# Designing a nanobody against an archaeal SecB

The nanobody covered a surface of β-strands and an adjoining helix on the preprotein translocase subunit SecB from Candidatus Altarchaeales. This surface offered backbone groups for hydrogen bonding, nonpolar side chains for packing and several charged residues.

Target sequence: MSVVEFRASKIEGERTVEFEKFKDEISLGYDFKPLSVTREKNEKFGDYLKVKFEFSVRYSPDVGNLKIEGSVAYKIENEKNDFAEDKGEIKLSKEAYQRVSNIIMKMSLIELFSIARSLHLPVPFDLPRINFK

Starting nanobody: QVQLVESGGGVVQPGRSLRLSCAASGFTENFVLVGWYRQAPGKQRELVASINRYLIENNYADSVKGRFTISRDNSKNTMYLQMNSLKPEDTAVYYCAKGPFGFSLFSPAYWGQGTQVTVSS

Residues are numbered sequentially along each chain, not by an antibody scheme. At the start, the binder's CDR2 loop laid Y54 against target P34, S36, V37 and Y97, and I56 against target F83, A84 and K91 to S93. In CDR3, F101 rested on target K33, while F103 met target F32, S101 and M105. E29 in CDR1 formed a salt bridge with target K33.

Every structure and effect reported here was computed by structure prediction, not measured. Each design was made from, and compared with, the best so far, called the incumbent.

1. According to the model, L55V/N58P likely enhanced binding. In CDR2, L55 had touched target Y97, whereas the shorter V55 reached both K94 and Y97 on the target helix. Binder position 58 made no lasting contact before or after. The nanobody shifted, and its E29 lost the salt bridge to target K33. Valine may have fitted the helix better, or proline may have stiffened the loop, but neither was tried alone. Both were carried forward.

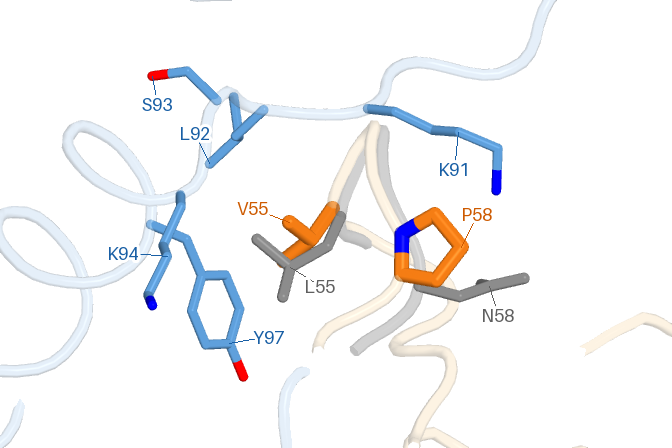
L55V/N58P, with old side chains in gray, new ones in orange, and target K91, L92, S93, K94 and Y97 in blue. In every panel, a dashed line is a polar contact in that particular model; a bond that most other predictions lack is treated as absent in the text.

2. For F101H/G102L, predicted binding was lower. Binder F101 had lain along target D31, F32 and K33, while histidine met target F32 and Y97. The backbone of binder G102 had hydrogen-bonded to target F32 and Y97, but leucine kept neither bond, and binder F103 also left target F32. The loop may have needed glycine's small size to approach so closely. The incumbent stayed.

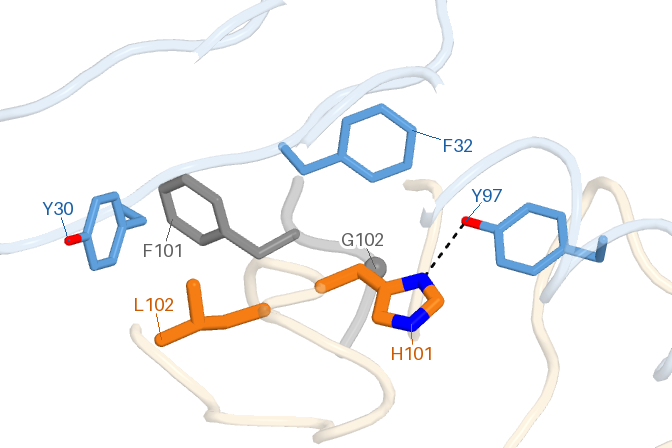
F101H/G102L near target Y30, F32 and Y97, with the old binder laid onto the new pose.

3. E29S/F101N was predicted to be affinity-reducing. Asparagine only grazed target Y30, D31 and F32, giving up the broad packing of the phenylalanine ring. Neither glutamate nor serine at binder position 29 held a stable contact. Lost packing was a plausible cause, although an indirect effect of the CDR1 mutation could not be excluded. Neither mutation was kept.

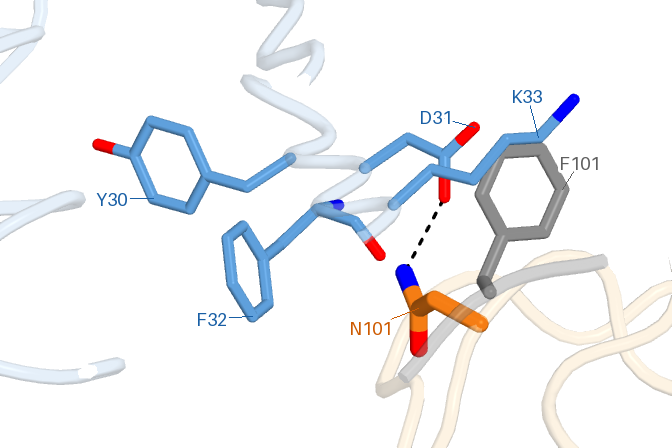
F101N beside target Y30, D31, F32 and K33.

4. With Y54F/P100S, modelled binding persisted essentially unchanged. Lacking the hydroxyl, F54 lost a hydrogen bond to the backbone of target L35, but it still lay against target P34 to V37 and Y97 and kept the backbone bond to target L92. In CDR3, serine merely brushed target K33, where proline had packed. The ring at binder position 54 therefore seemed to matter more than its hydroxyl. The incumbent was retained.

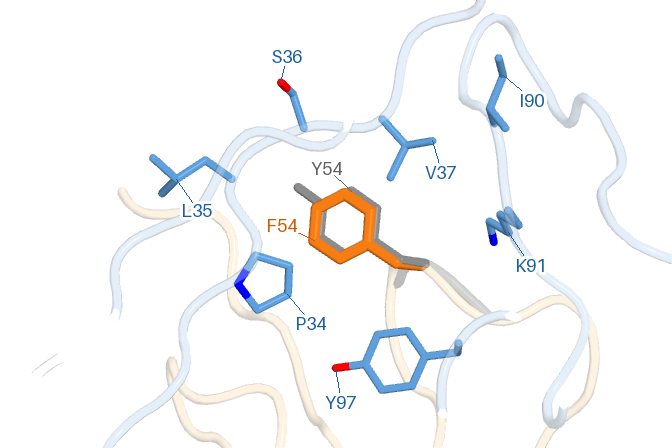
Y54F among target P34, L35, S36, V37 and Y97.

5. The predicted grip of Y54R/F103R loosened greatly, and the design was discarded. Binder Y54 had sat between the target's P34 to V37 strand and Y97, and binder F103 against target F32, F55 and M105. The variant could not be placed reliably, so its contacts were unknown. Putting charged arginines at two largely nonpolar sites probably carried a heavy cost.

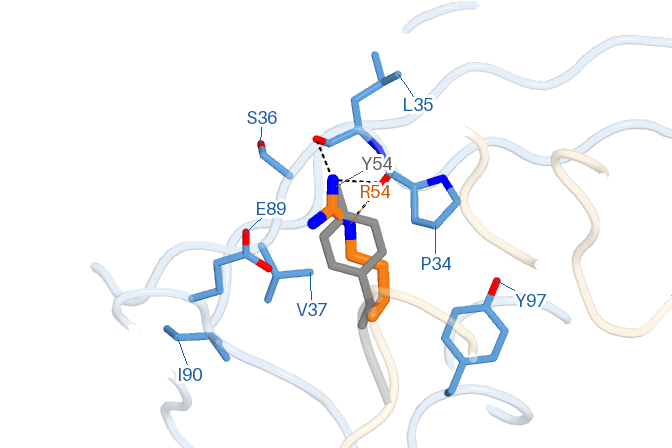
Y54R with target P34 to V37, E89, I90 and Y97.

6. The model indicated that R53L/I56L/P100N likely diminished binding sharply. In the incumbent, the R53 backbone had bonded to target K91, I56 had nestled against target F83, A84, K91 and L92, and P100 had touched target K33. No dependable pose emerged. Leucine branches differently from isoleucine and might have fitted poorly, but any of the mutations could have been responsible. All were dropped.

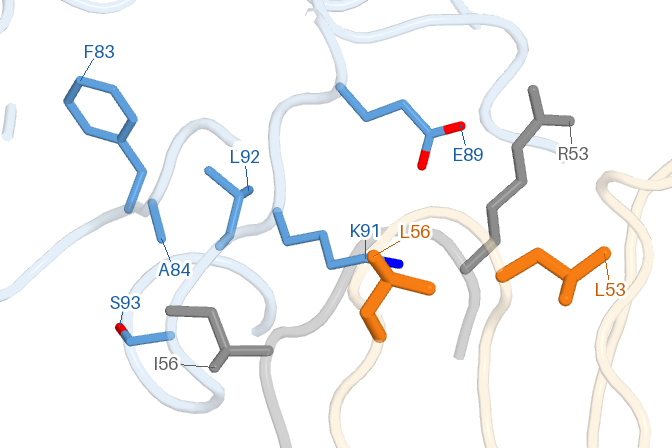
I56L and R53L near target F83, A84, K91 and L92, with the variant laid onto the earlier design's pose.

7. For V34T/F101N, computed binding was about steady. Binder position 34, in CDR1, had no persistent contact in either form. This time N101 hydrogen-bonded to target D31, which may have repaid the loss of aromatic packing; in design 3, which fared worse, it had made no such bond. The incumbent stood.

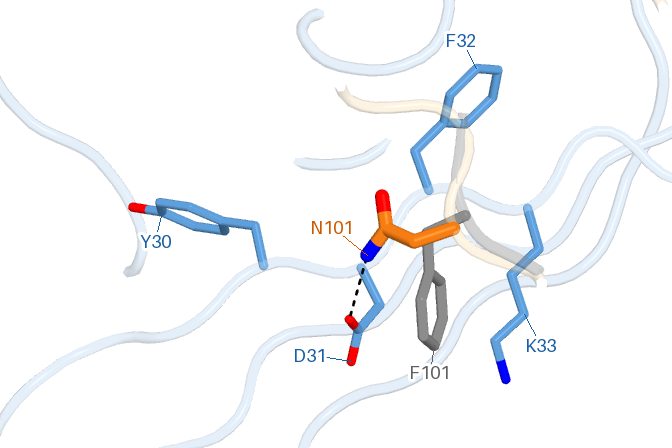
F101N with target Y30, D31, F32 and K33.

8. N52G/Y54T/P108S was classed by the prediction as strongly affinity-reducing and was set aside. Binder N52 had both touched and hydrogen-bonded to target Y97, while binder P108 had made no stable contact. The new complex was too uncertain to interpret. Glycine removed the amide and threonine could hardly span the site of the tyrosine ring, so CDR2 probably lost much of its support.

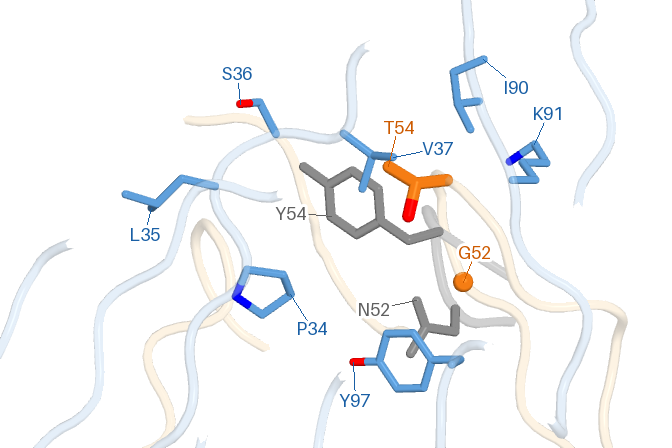
Y54T and N52G near target P34 to V37 and Y97, with the variant laid onto the earlier design's pose.

9. With V55E/F101K, predicted binding deteriorated severely, and the incumbent remained. Binder V55 had leaned on target K94 and Y97, and binder F101 on target D31 to K33. The new charges might have seemed suited to target K94 and D31, yet the model found no convincing arrangement. Lost nonpolar packing, or repulsion between the new lysine and target K33, may have outweighed any attraction.

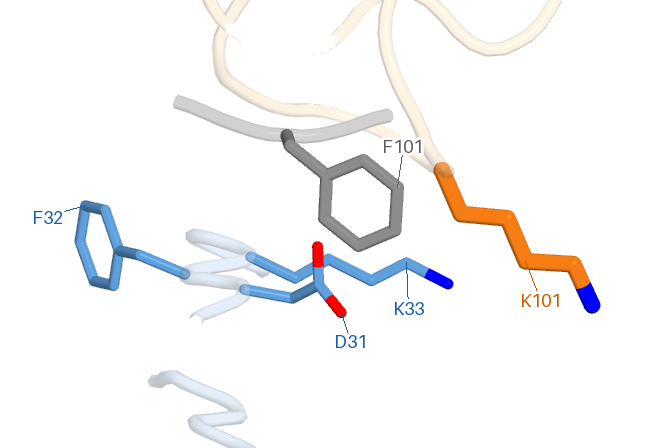
F101K beside target D31, F32 and K33, with the variant laid onto the earlier design's pose.

10. The modelled grip of F101R/G102E/S107D loosened. Arginine formed a salt bridge with target D31 but also lay close to the like charge of target K33. Glutamate rested on target Y97 without the backbone hydrogen bonds that glycine had made, and binder position 107 only skimmed target D31 before and after. The salt bridge apparently could not offset the repulsion and lost bonds. The design was not kept.

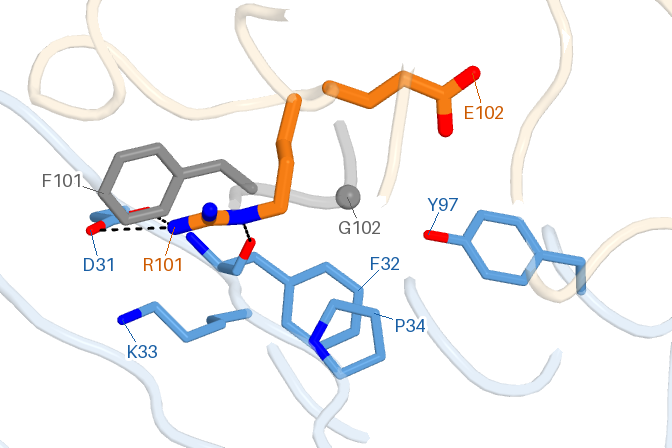
F101R and G102E with target D31, F32, K33, P34 and Y97.

11. By the model's account, Y54R/I56T likely diminished binding greatly, leaving the incumbent in place. Both original residues had packed against the target and made backbone hydrogen bonds with its L92. The variant had no trustworthy pose. As in design 5, arginine replaced the aromatic ring, and here the smaller, polar threonine may also have left the patch at target F83 and A84 poorly covered.

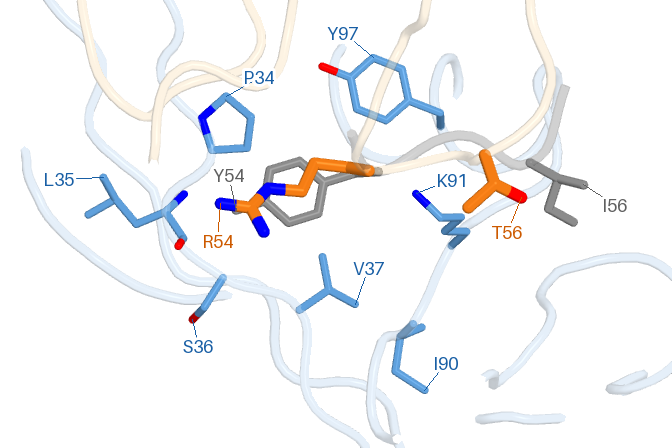
Y54R/I56T near target P34 to V37, K91 and Y97, with the variant laid onto the earlier design's pose.

12. For Y54F/F101N/P108E, predicted binding was higher. In CDR3, E108 formed a salt bridge with target K33, where proline had made no lasting contact. N101 exchanged ring packing for a hydrogen bond to target D31, and binder S107 gained one to the same residue. F54 stayed on target P34 to V37 but lost the bond to target L35 and the contact with target Y97. Since Y54F and F101N had appeared earlier without benefit, the salt bridge was an attractive explanation, though no design isolated it. This became the incumbent.

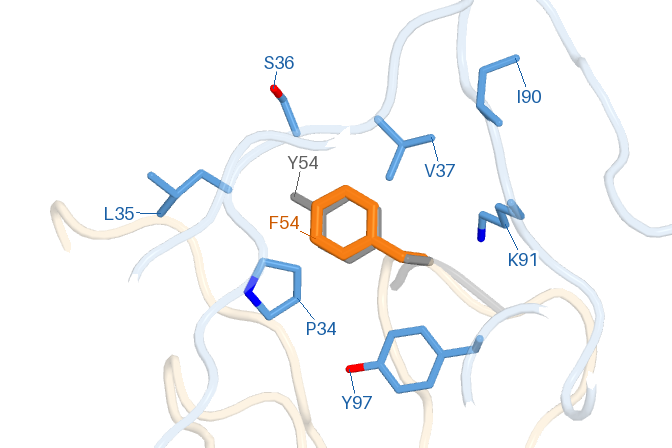
Y54F with target P34 to V37, I90, K91 and Y97.

13. V55A/G102D/S107W was computed to be strongly affinity-reducing, and was rejected. No reliable structure showed what replaced the old contacts. Alanine offered less surface to target K94 and Y97, and tryptophan removed the serine that had bonded to target D31. Aspartate displaced the glycine that had paired with the backbone of target F32, again suggesting little room for a side chain there.

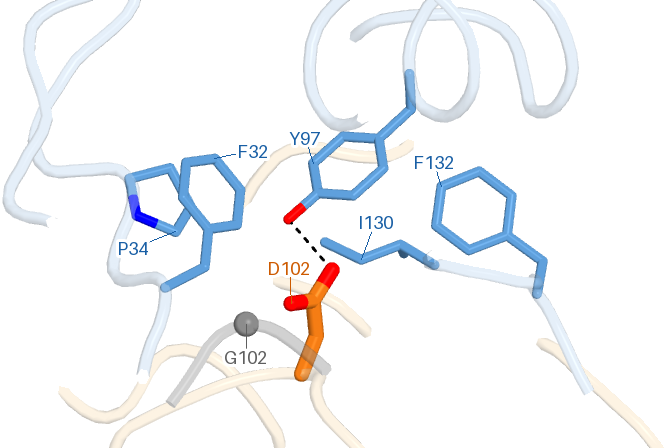
G102D among target F32, P34, Y97, I130 and F132.

14. With N30D/F54Y/E108Y, modelled binding deteriorated. Y54 regained its hydrogen bond to target L35 and its contact with target Y97, and binder I56 reached target S93. Binder position 30 remained without a stable contact. Y108, however, made nothing to replace the salt bridge to target K33, a loss that probably outweighed those gains. The incumbent held.

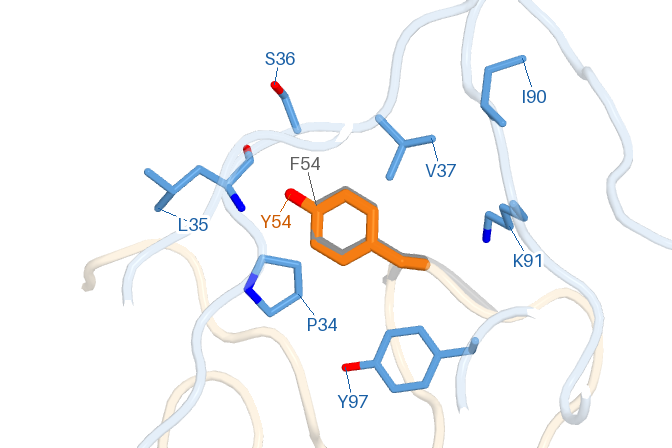
F54Y beside target P34, L35, S36, V37 and Y97.

15. The predicted grip of E29F/F54Y loosened greatly. Tyrosine recovered its earlier contacts, but those of CDR3 changed: P100 and E108 lost target K33, and G102 lost its bond to target Y97. Instead, binder S104 bonded to the backbone of target Y30, and binder F106 met target G29 and Y30. Binder position 29 had no steady contact in either form, so direct contacts did not explain this rearrangement. The design was dropped.

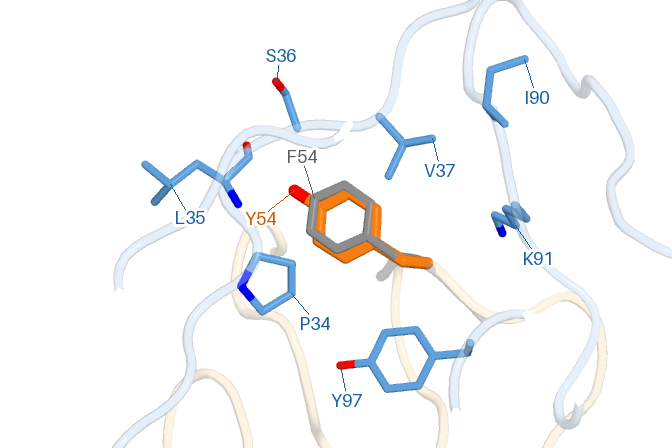
F54Y with target P34 to V37, I90, K91 and Y97.

16. From the model, F54Y/I56M likely had little effect on binding. Tyrosine again bonded to the backbone of target L35. Methionine traded target A84 for S93, while keeping target F83, K91 and the backbone bond to L92. Binder R53 gained a salt bridge with target E89 and a backbone bond to target K91. The flexible, nonpolar methionine seemed to be accommodated, but the added contacts brought no clear advantage, and the incumbent stayed.

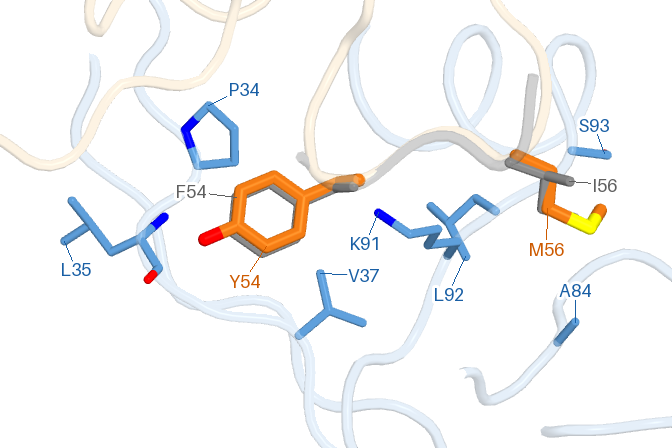
F54Y/I56M with target P34, L35, V37, A84, K91, L92 and S93.

The best design overall was design 12, which carried Y54F/L55V/N58P/F101N/P108E. Its predicted binding was far better than that of the starting nanobody, although the interface was modelled with only moderate confidence.

Final nanobody: QVQLVESGGGVVQPGRSLRLSCAASGFTENFVLVGWYRQAPGKQRELVASINRFVIEPNYADSVKGRFTISRDNSKNTMYLQMNSLKPEDTAVYYCAKGPNGFSLFSEAYWGQGTQVTVSS

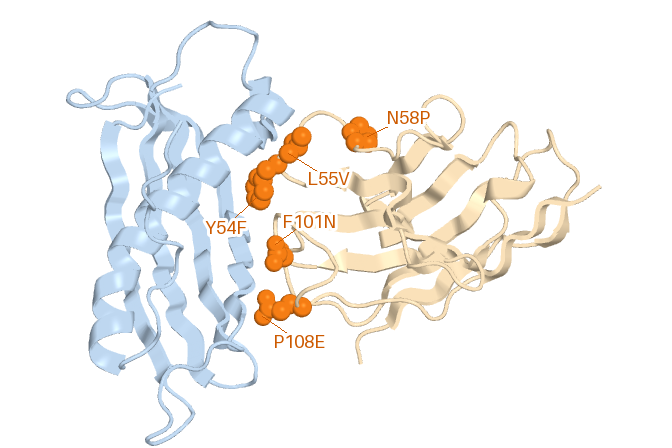
The whole final complex, with the target in pale blue, the binder in pale orange and side chains that differ from the start as orange spheres.

In CDR2, the predictions favored an aromatic ring at position 54, either phenylalanine or tyrosine, against target P34 to V37. They favored isoleucine or methionine at binder position 56 near target F83, with both positions hydrogen-bonded to the backbone of target L92. Binder N52 and V55, the latter introduced together with P58, covered the target helix around Y97.

In CDR3, they favored glycine at 102 and phenylalanine at 103 against target F32, together with polar partners for the neighboring charges: binder N101 and S107 for target D31, and binder E108 for target K33.

Because mutations always came in groups, the cautions rest on combinations. The predictions disfavored binders with a nonaromatic residue at 54, a side chain at 102, or lysine or arginine at 101. They also disfavored both designs that replaced binder E29, even though it had no steady contact in the incumbents from which they were made.